# Fitting an antibody to a putative Se/S carrier protein

A tyrosine sits in a loop of our target, offering a ring to lean against and a hydroxyl for hydrogen bonding. The target is a putative Se/S carrier protein-like domain-containing protein from Oscillospiraceae, possibly just one domain of it, and the binder is an antibody Fv.

Target sequence: MLEKRKWLLLTFYTTAGVMALERTCTQAGLPGRIVPVPRSITADCGMAWRCEPSLRQQVVPLADPNEVMGIYELEI

Starting design: VH: QVQLVQSGAEVKKPGSSVKVSCKASGYTISSRSMHWVRQAPGQGLEWIGYIAPSSGKIEYNQNFKDKATITADESTNTAYMELSSLRSEDTAFYFCARGGSPLAYWGQGTTVTVSS VL: DIQLTQSPSSLSASVGDRVTMSCKSSQSFSGGIDLEYSLAWYQQKPGKAPKLLIYWASYLQSGVPSRFSGSGSGTDFTLTISSLQPEDIATYYCHQGYLGPTFGGGTKLEIK

Structure prediction before any mutation:
Amino acid sequence: MLEKRKWLLLTFYTTAGVMALERTCTQAGLPGRIVPVPRSITADCGMAWRCEPSLRQQVVPLADPNEVMGIYELEI
Amino acid sequence: QVQLVQSGAEVKKPGSSVKVSCKASGYTISSRSMHWVRQAPGQGLEWIGYIAPSSGKIEYNQNFKDKATITADESTNTAYMELSSLRSEDTAFYFCARGGSPLAYWGQGTTVTVSS
Amino acid sequence: DIQLTQSPSSLSASVGDRVTMSCKSSQSFSGGIDLEYSLAWYQQKPGKAPKLLIYWASYLQSGVPSRFSGSGSGTDFTLTISSLQPEDIATYYCHQGYLGPTFGGGTKLEIK
């Protein structure tokens, strides 16, 4: 992406974890994408659900805290 | 279900060392962080350090860098914390806890008593 | 490093009372990190491991009674028990897991 903007990222321990959130969000009509975790957050491999920050109150309650590493608002 | 079972209570002399174990069941220990927490008698909770998932990188609270050594053995699904050069102020309860975003799963605690 | 300061250090209340306790952090939000998403509350009874009550500042852990609630953002967080029960006698700790995990000093809750 050539233009940086603010995103909500939920980072996950496993691909299965992020795919479960993707499924739940898609069923609820909440747009987002699975992306690699930015290196600025961690050197470890990982995947994140990236969505508009305005969706935080709808998306965050759907995430399983046991599968989430962290939740960030970042410009990327 | 996720369970963390710690080794039994220890009574140790000053200057010795102790190794506390934390056996995990219901998940693979390398898939989540494992934290160690100290609680001196009548005192609050104090974070000692953790071992990161996947990479196995170990991070310590600065106050424990020269006191604690955290390791893990994937073949037995067990995490360990060793305390060296024990002093009376190391007398405490020691807990392991599995990370997720919160620490949702805790071991039952291990009492370490250091007395002459 | 983030310091968490809990107040009061101890408090006494009667069964049925509404109880509140505070957790204040030395830092609010920095570097894309929102402290509320690492802020949790734990209950600890003597001789037992801490039990997770609230995660992400305001989300109730599964199996925890609904009389417990968390609120706050920025640097100020609150745990509330809407109607104190005898089994709620414990010490309560806040915790942040983001910038070098830290616990607050605890609030000891007793029955009058």

Numbering runs sequentially along each chain, without an antibody numbering scheme. Every structure, and every verdict on binding, is computed rather than measured. Each trial is compared with the parent, the best design so far.

## Heavy-chain S to I at position 101

After this mutation, does binding go down? Yes, it is predicted to. In CDR-H3, S101 rests against target V68 and forms backbone hydrogen bonds with P65 and V68. Isoleucine trades these for contact with target M69 and G70, and other contacts with Y13, V60 and A63 disappear. A larger side chain probably disturbs the close backbone fit.

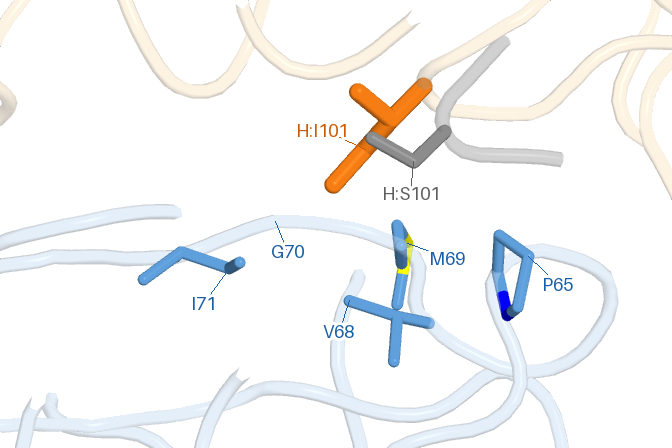
Heavy-chain S to I at position 101 near target P65, V68 and M69, with the old side chain gray, the new one orange and the target blue. In every panel, a dashed line is a polar contact in that particular model; the text counts only contacts that most of the models share.

## Heavy-chain R to M at position 32

Does this mutation affect binding? It seems to: predicted binding weakens sharply. In CDR-H1, R32 lies against target Y13, hydrogen-bonds to the N66 backbone and forms a salt bridge with E67. With methionine, the complex cannot be modelled reliably, plausibly because the charged, hydrogen-bonding tip is gone.

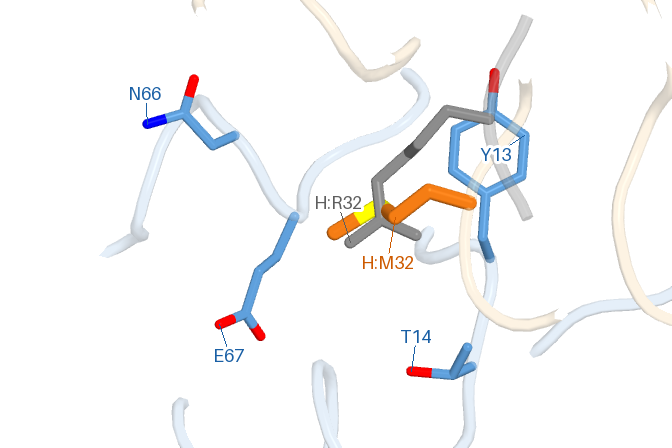
Heavy-chain R to M at position 32, with target Y13, N66 and E67.

## Heavy-chain A to F at position 52 and S to R at position 55

Does this pair bring stronger binding than the parent's? Yes, predicted binding is stronger. In CDR-H2, A52 makes no lasting contact and S55 only grazes target D44. Now F52 meets target Y13 and M69, while R55 lies along D44 and hydrogen-bonds to the backbone of F12 and Y13. Heavy-chain P53 loses Y13, but the longer reach seems to compensate. Both mutations carry forward, with their separate contributions unknown.

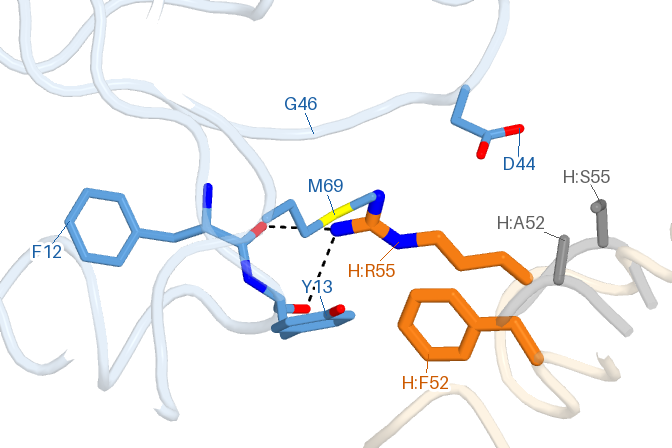
Heavy-chain A to F at position 52 and S to R at position 55, with target F12, Y13, D44 and M69.

## Light-chain Y to K at position 37

Does binding fall after this mutation? Yes, steeply, in the prediction. Y37 of CDR-L1 hydrogen-bonds to target R56 and covers R56, V60 and I71. Lysine keeps no stable contact, and heavy-chain contacts with F12, V68 and M69 also go. A flexible positive chain likely suits neither the hydrophobic patch nor the neighboring arginine.

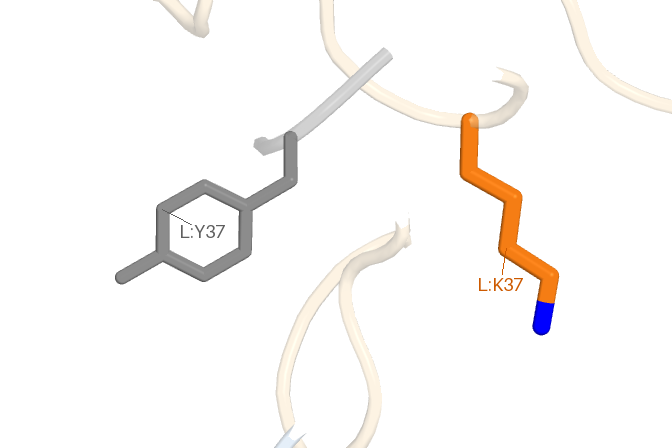
Light-chain Y to K at position 37, with the old binder overlaid on the new pose and no target residue close enough to draw.

## Heavy-chain S to W at position 101 and Y to S at position 105

Do these CDR-H3 mutations change binding? Apparently so: predicted binding is far weaker. No dependable pose emerges to replace the parent's, where S101 bonds to the target backbone and Y105 brushes target N66. Crowding by tryptophan would fit the isoleucine result, though losing Y105 may matter too.

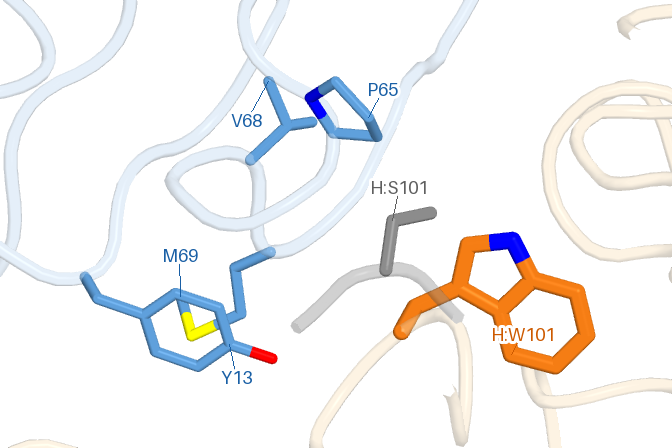
Heavy-chain S to W at position 101, with target P65, V68 and M69.

## Heavy-chain S to G at position 31 and light-chain Y to V at position 59

Does this pair improve on the parent? No, predicted binding weakens. Heavy-chain position 31 skims target Y13 either way. In CDR-L2, Y59 lies across V60 and P61 of the target helix, whereas valine hardly reaches P61. The heavy chain gains contacts with N66, but R55 loses its backbone hydrogen bonds and F52 loses M69. The missing ring is the likelier cause.

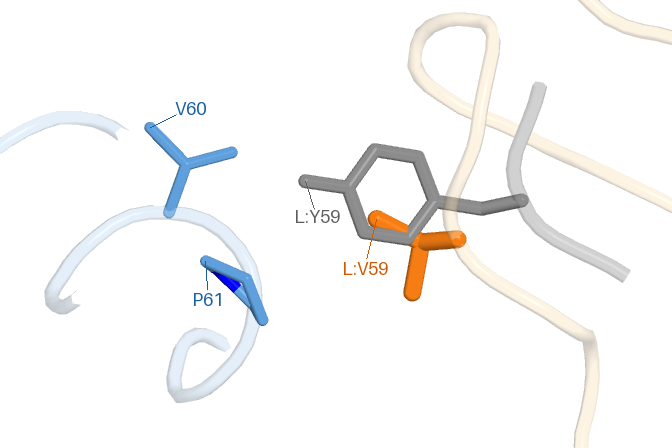
Light-chain Y to V at position 59, with target V60 and P61.

## Heavy-chain R to M at position 55 and light-chain Y to F at position 55

Does binding drop after these mutations? Yes, the computed drop is large. Heavy-chain M55 touches target D44 and M69 but cannot reproduce arginine's hydrogen bonds to the F12 and Y13 backbone. Light-chain F55, in the framework, still rests on target P65. The lost bonds may explain the result, but the missing tyrosine hydroxyl cannot be excused.

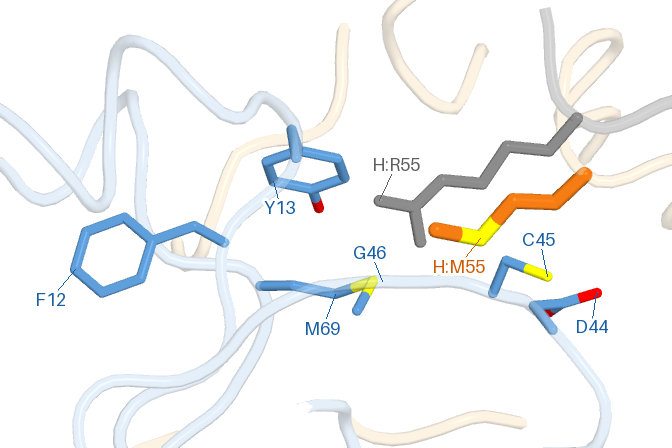
Heavy-chain R to M at position 55, with target F12, Y13, D44 and M69.

## Heavy-chain R to L at position 32 and light-chain Y to K at position 37

Does this combination affect binding? It seems to: predicted binding is much weaker. The model finds no trustworthy placement. Leucine cannot supply R32's salt bridge to target E67, and lysine lacks Y37's ring for V60 and I71. Each position has already proved sensitive alone.

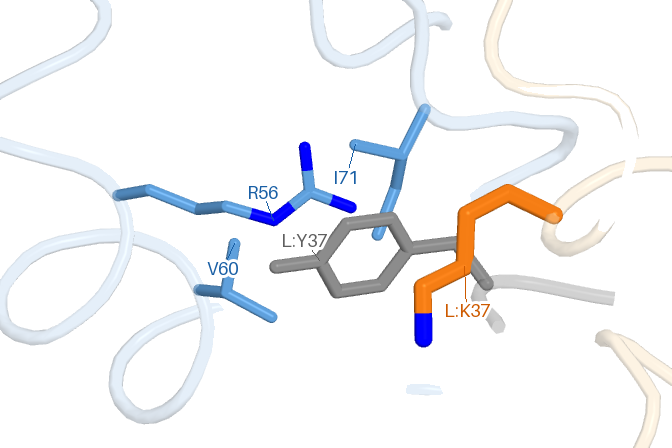
Light-chain Y to K at position 37, with target R56, V60 and I71.

## Heavy-chain S to R at position 101 and light-chain Y to M at position 37

Do these mutations strengthen binding? No, predicted binding weakens greatly. R101 hydrogen-bonds to the target M69 backbone but gives up serine's bonds to P65 and V68. M37 keeps target R56 and I71, losing V60 and the hydrogen bond to R56. Both look like incomplete substitutes, and we cannot divide the blame.

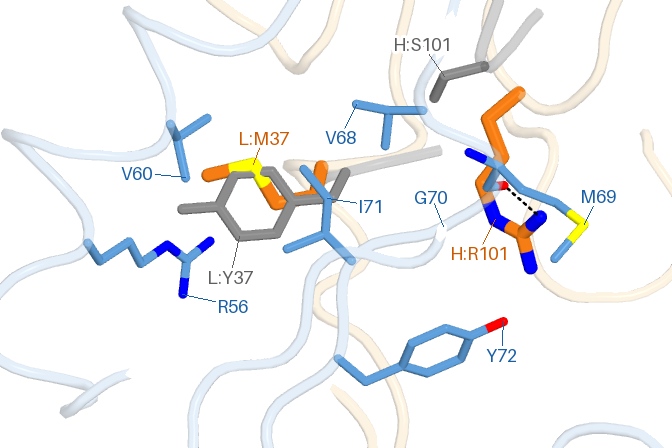
Heavy-chain S to R at position 101 and light-chain Y to M at position 37, with target R56, V60, V68, M69 and I71.

## Heavy-chain F to W at position 52 and light-chain Y to R at position 59

Is binding lower after these mutations? Yes, far lower by prediction. The pose becomes too uncertain to read. Tryptophan may be too large where F52 meets target Y13 and M69, or arginine may be a poor replacement for the ring over V60 and P61.

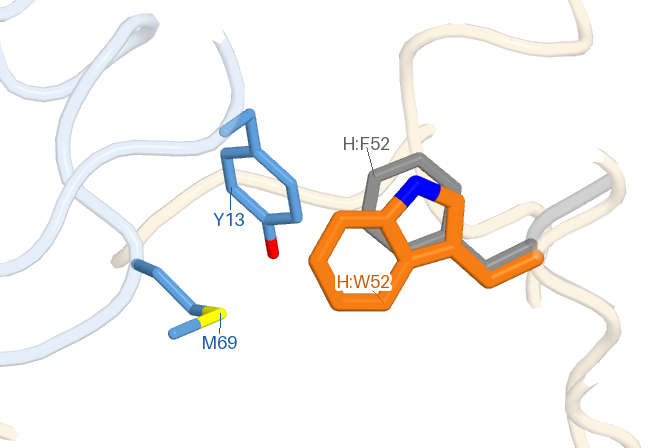
Heavy-chain F to W at position 52, with target Y13 and M69.

## Light-chain G to F at position 31 and Y to F at position 55

Does this pair alter binding? It appears to: predicted binding falls a long way. In CDR-L1, G31 grazes target E73 and L74, while F31 grazes Y72. F55 keeps target P65. Heavy-chain contacts with F12, V68 and M69 vanish, but the local changes do not explain so large a loss.

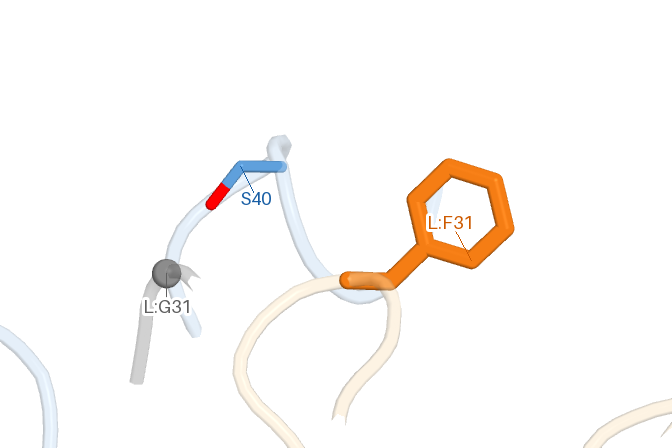
Light-chain G to F at position 31 near target S40, with the old binder overlaid on the new pose.

## Light-chain G to N at position 32 and D to I at position 34

Do these CDR-L1 mutations give stronger binding? Yes, in the model they do. G32's backbone hydrogen bond with target E73 gives way to N32 touching L74. D34's salt bridge with target R56 gives way to I34 resting against E73. Several earlier variants put D34 near the similarly negative E73, so removing its charge may relieve repulsion, though neither mutation is tested alone. Both carry forward.

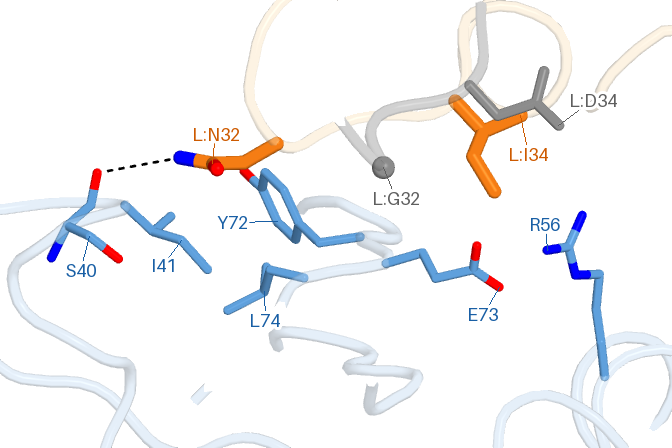
Light-chain G to N at position 32 and D to I at position 34 near target R56, E73 and L74, with the old binder overlaid on the new pose.

## Heavy-chain R to F at position 55 and light-chain Y to R at position 37

Does binding decline after these mutations? Yes, it is expected to decline severely. No reliable arrangement is found. Phenylalanine cannot make R55's hydrogen bonds to the target backbone, and arginine would put positive charge beside target R56, where Y37 covers V60 and I71. Either could be responsible.

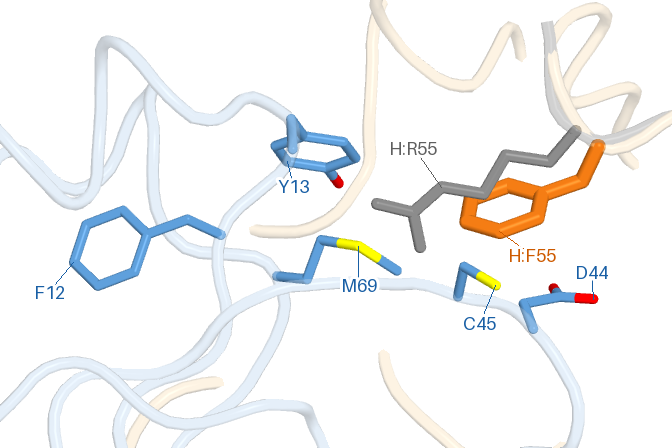
Heavy-chain R to F at position 55 near target F12, Y13 and D44, with the variant overlaid on the earlier design's pose.

## Heavy-chain S to H at position 33

Does this mutation influence binding? It seems to: predicted binding improves. S33 of CDR-H1 scarcely reaches target Y13. Histidine hydrogen-bonds to Y13 and nestles against both Y13 and M69, while heavy-chain F52 lets go of M69. A polar ring apparently suits a tyrosine that offers both kinds of interaction. The mutation carries forward.

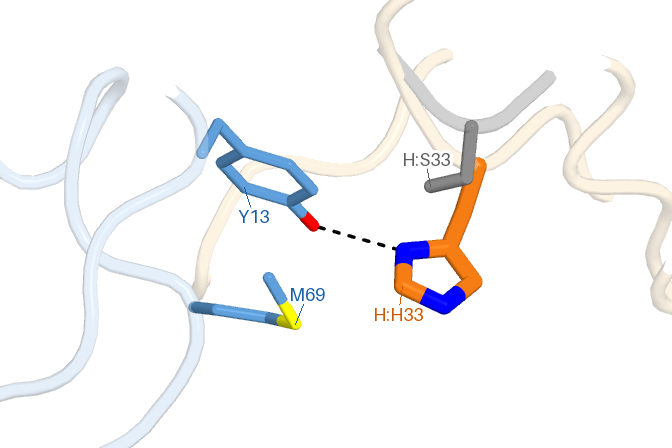
Heavy-chain S to H at position 33, with target Y13 and M69.

## Heavy-chain S to G at position 31

Does this mutation bring stronger binding? No, predicted binding roughly matches the parent's. Either residue only skims target Y13, and a new hydrogen bond from heavy-chain R55 to the target C45 backbone brings no clear benefit. This suggests that light-chain Y to V at position 59 caused the earlier paired loss, although the parent has since changed. Serine stays.

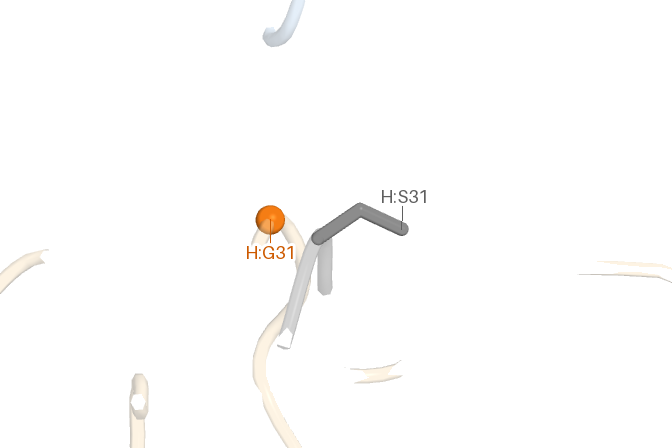
Heavy-chain S to G at position 31, with no target residue close enough to draw.

## What the target wants from a binder

The best design carries heavy-chain H33, F52 and R55 and light-chain N32 and I34. It is predicted to bind far better than the start, with a confidently modelled interface.

Final design: VH: QVQLVQSGAEVKKPGSSVKVSCKASGYTISSRHMHWVRQAPGQGLEWIGYIFPSRGKIEYNQNFKDKATITADESTNTAYMELSSLRSEDTAFYFCARGGSPLAYWGQGTTVTVSS VL: DIQLTQSPSSLSASVGDRVTMSCKSSQSFSGNIILEYSLAWYQQKPGKAPKLLIYWASYLQSGVPSRFSGSGSGTDFTLTISSLQPEDIATYYCHQGYLGPTFGGGTKLEIK

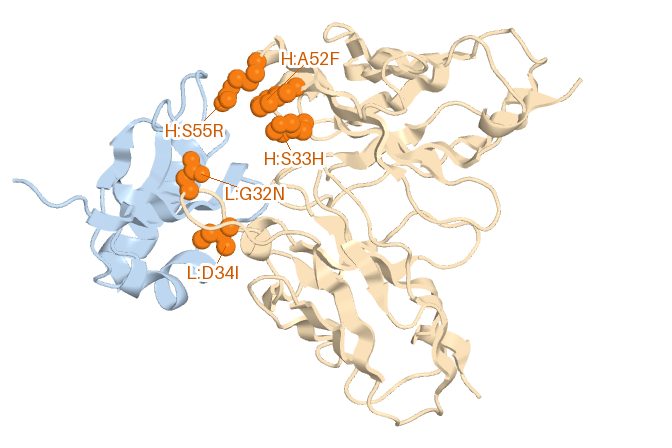
The final complex, with the target pale blue, the binder pale orange and side chains that differ from the start as orange spheres.

On the heavy chain, the predictions favor surrounding target Y13 with R32, the polar ring of H33 and the aromatic F52. They favor arginines beside the target's acidic loop residues: R32 pairs with E67, and in the final model R55 pairs with D44. Position 101 appears to need a small residue, letting its backbone bond to P65 and V68.

On the light chain, they favor aromatics at Y37, W56 and Y59 over the hydrophobic surface around target V60, with Y55 against P65, though W56 is never varied. Nonpolar I33 and I34 finish against target Y72, while E36 supplies a salt bridge to R56.

The predictions argue against bulk at heavy-chain position 101, hydrophobic replacements for either heavy-chain arginine, and giving up the rings at light-chain positions 37 and 59, particularly for a positive charge. Where that advice rests only on paired mutations, as at heavy-chain 55 and light-chain 59, it is less certain.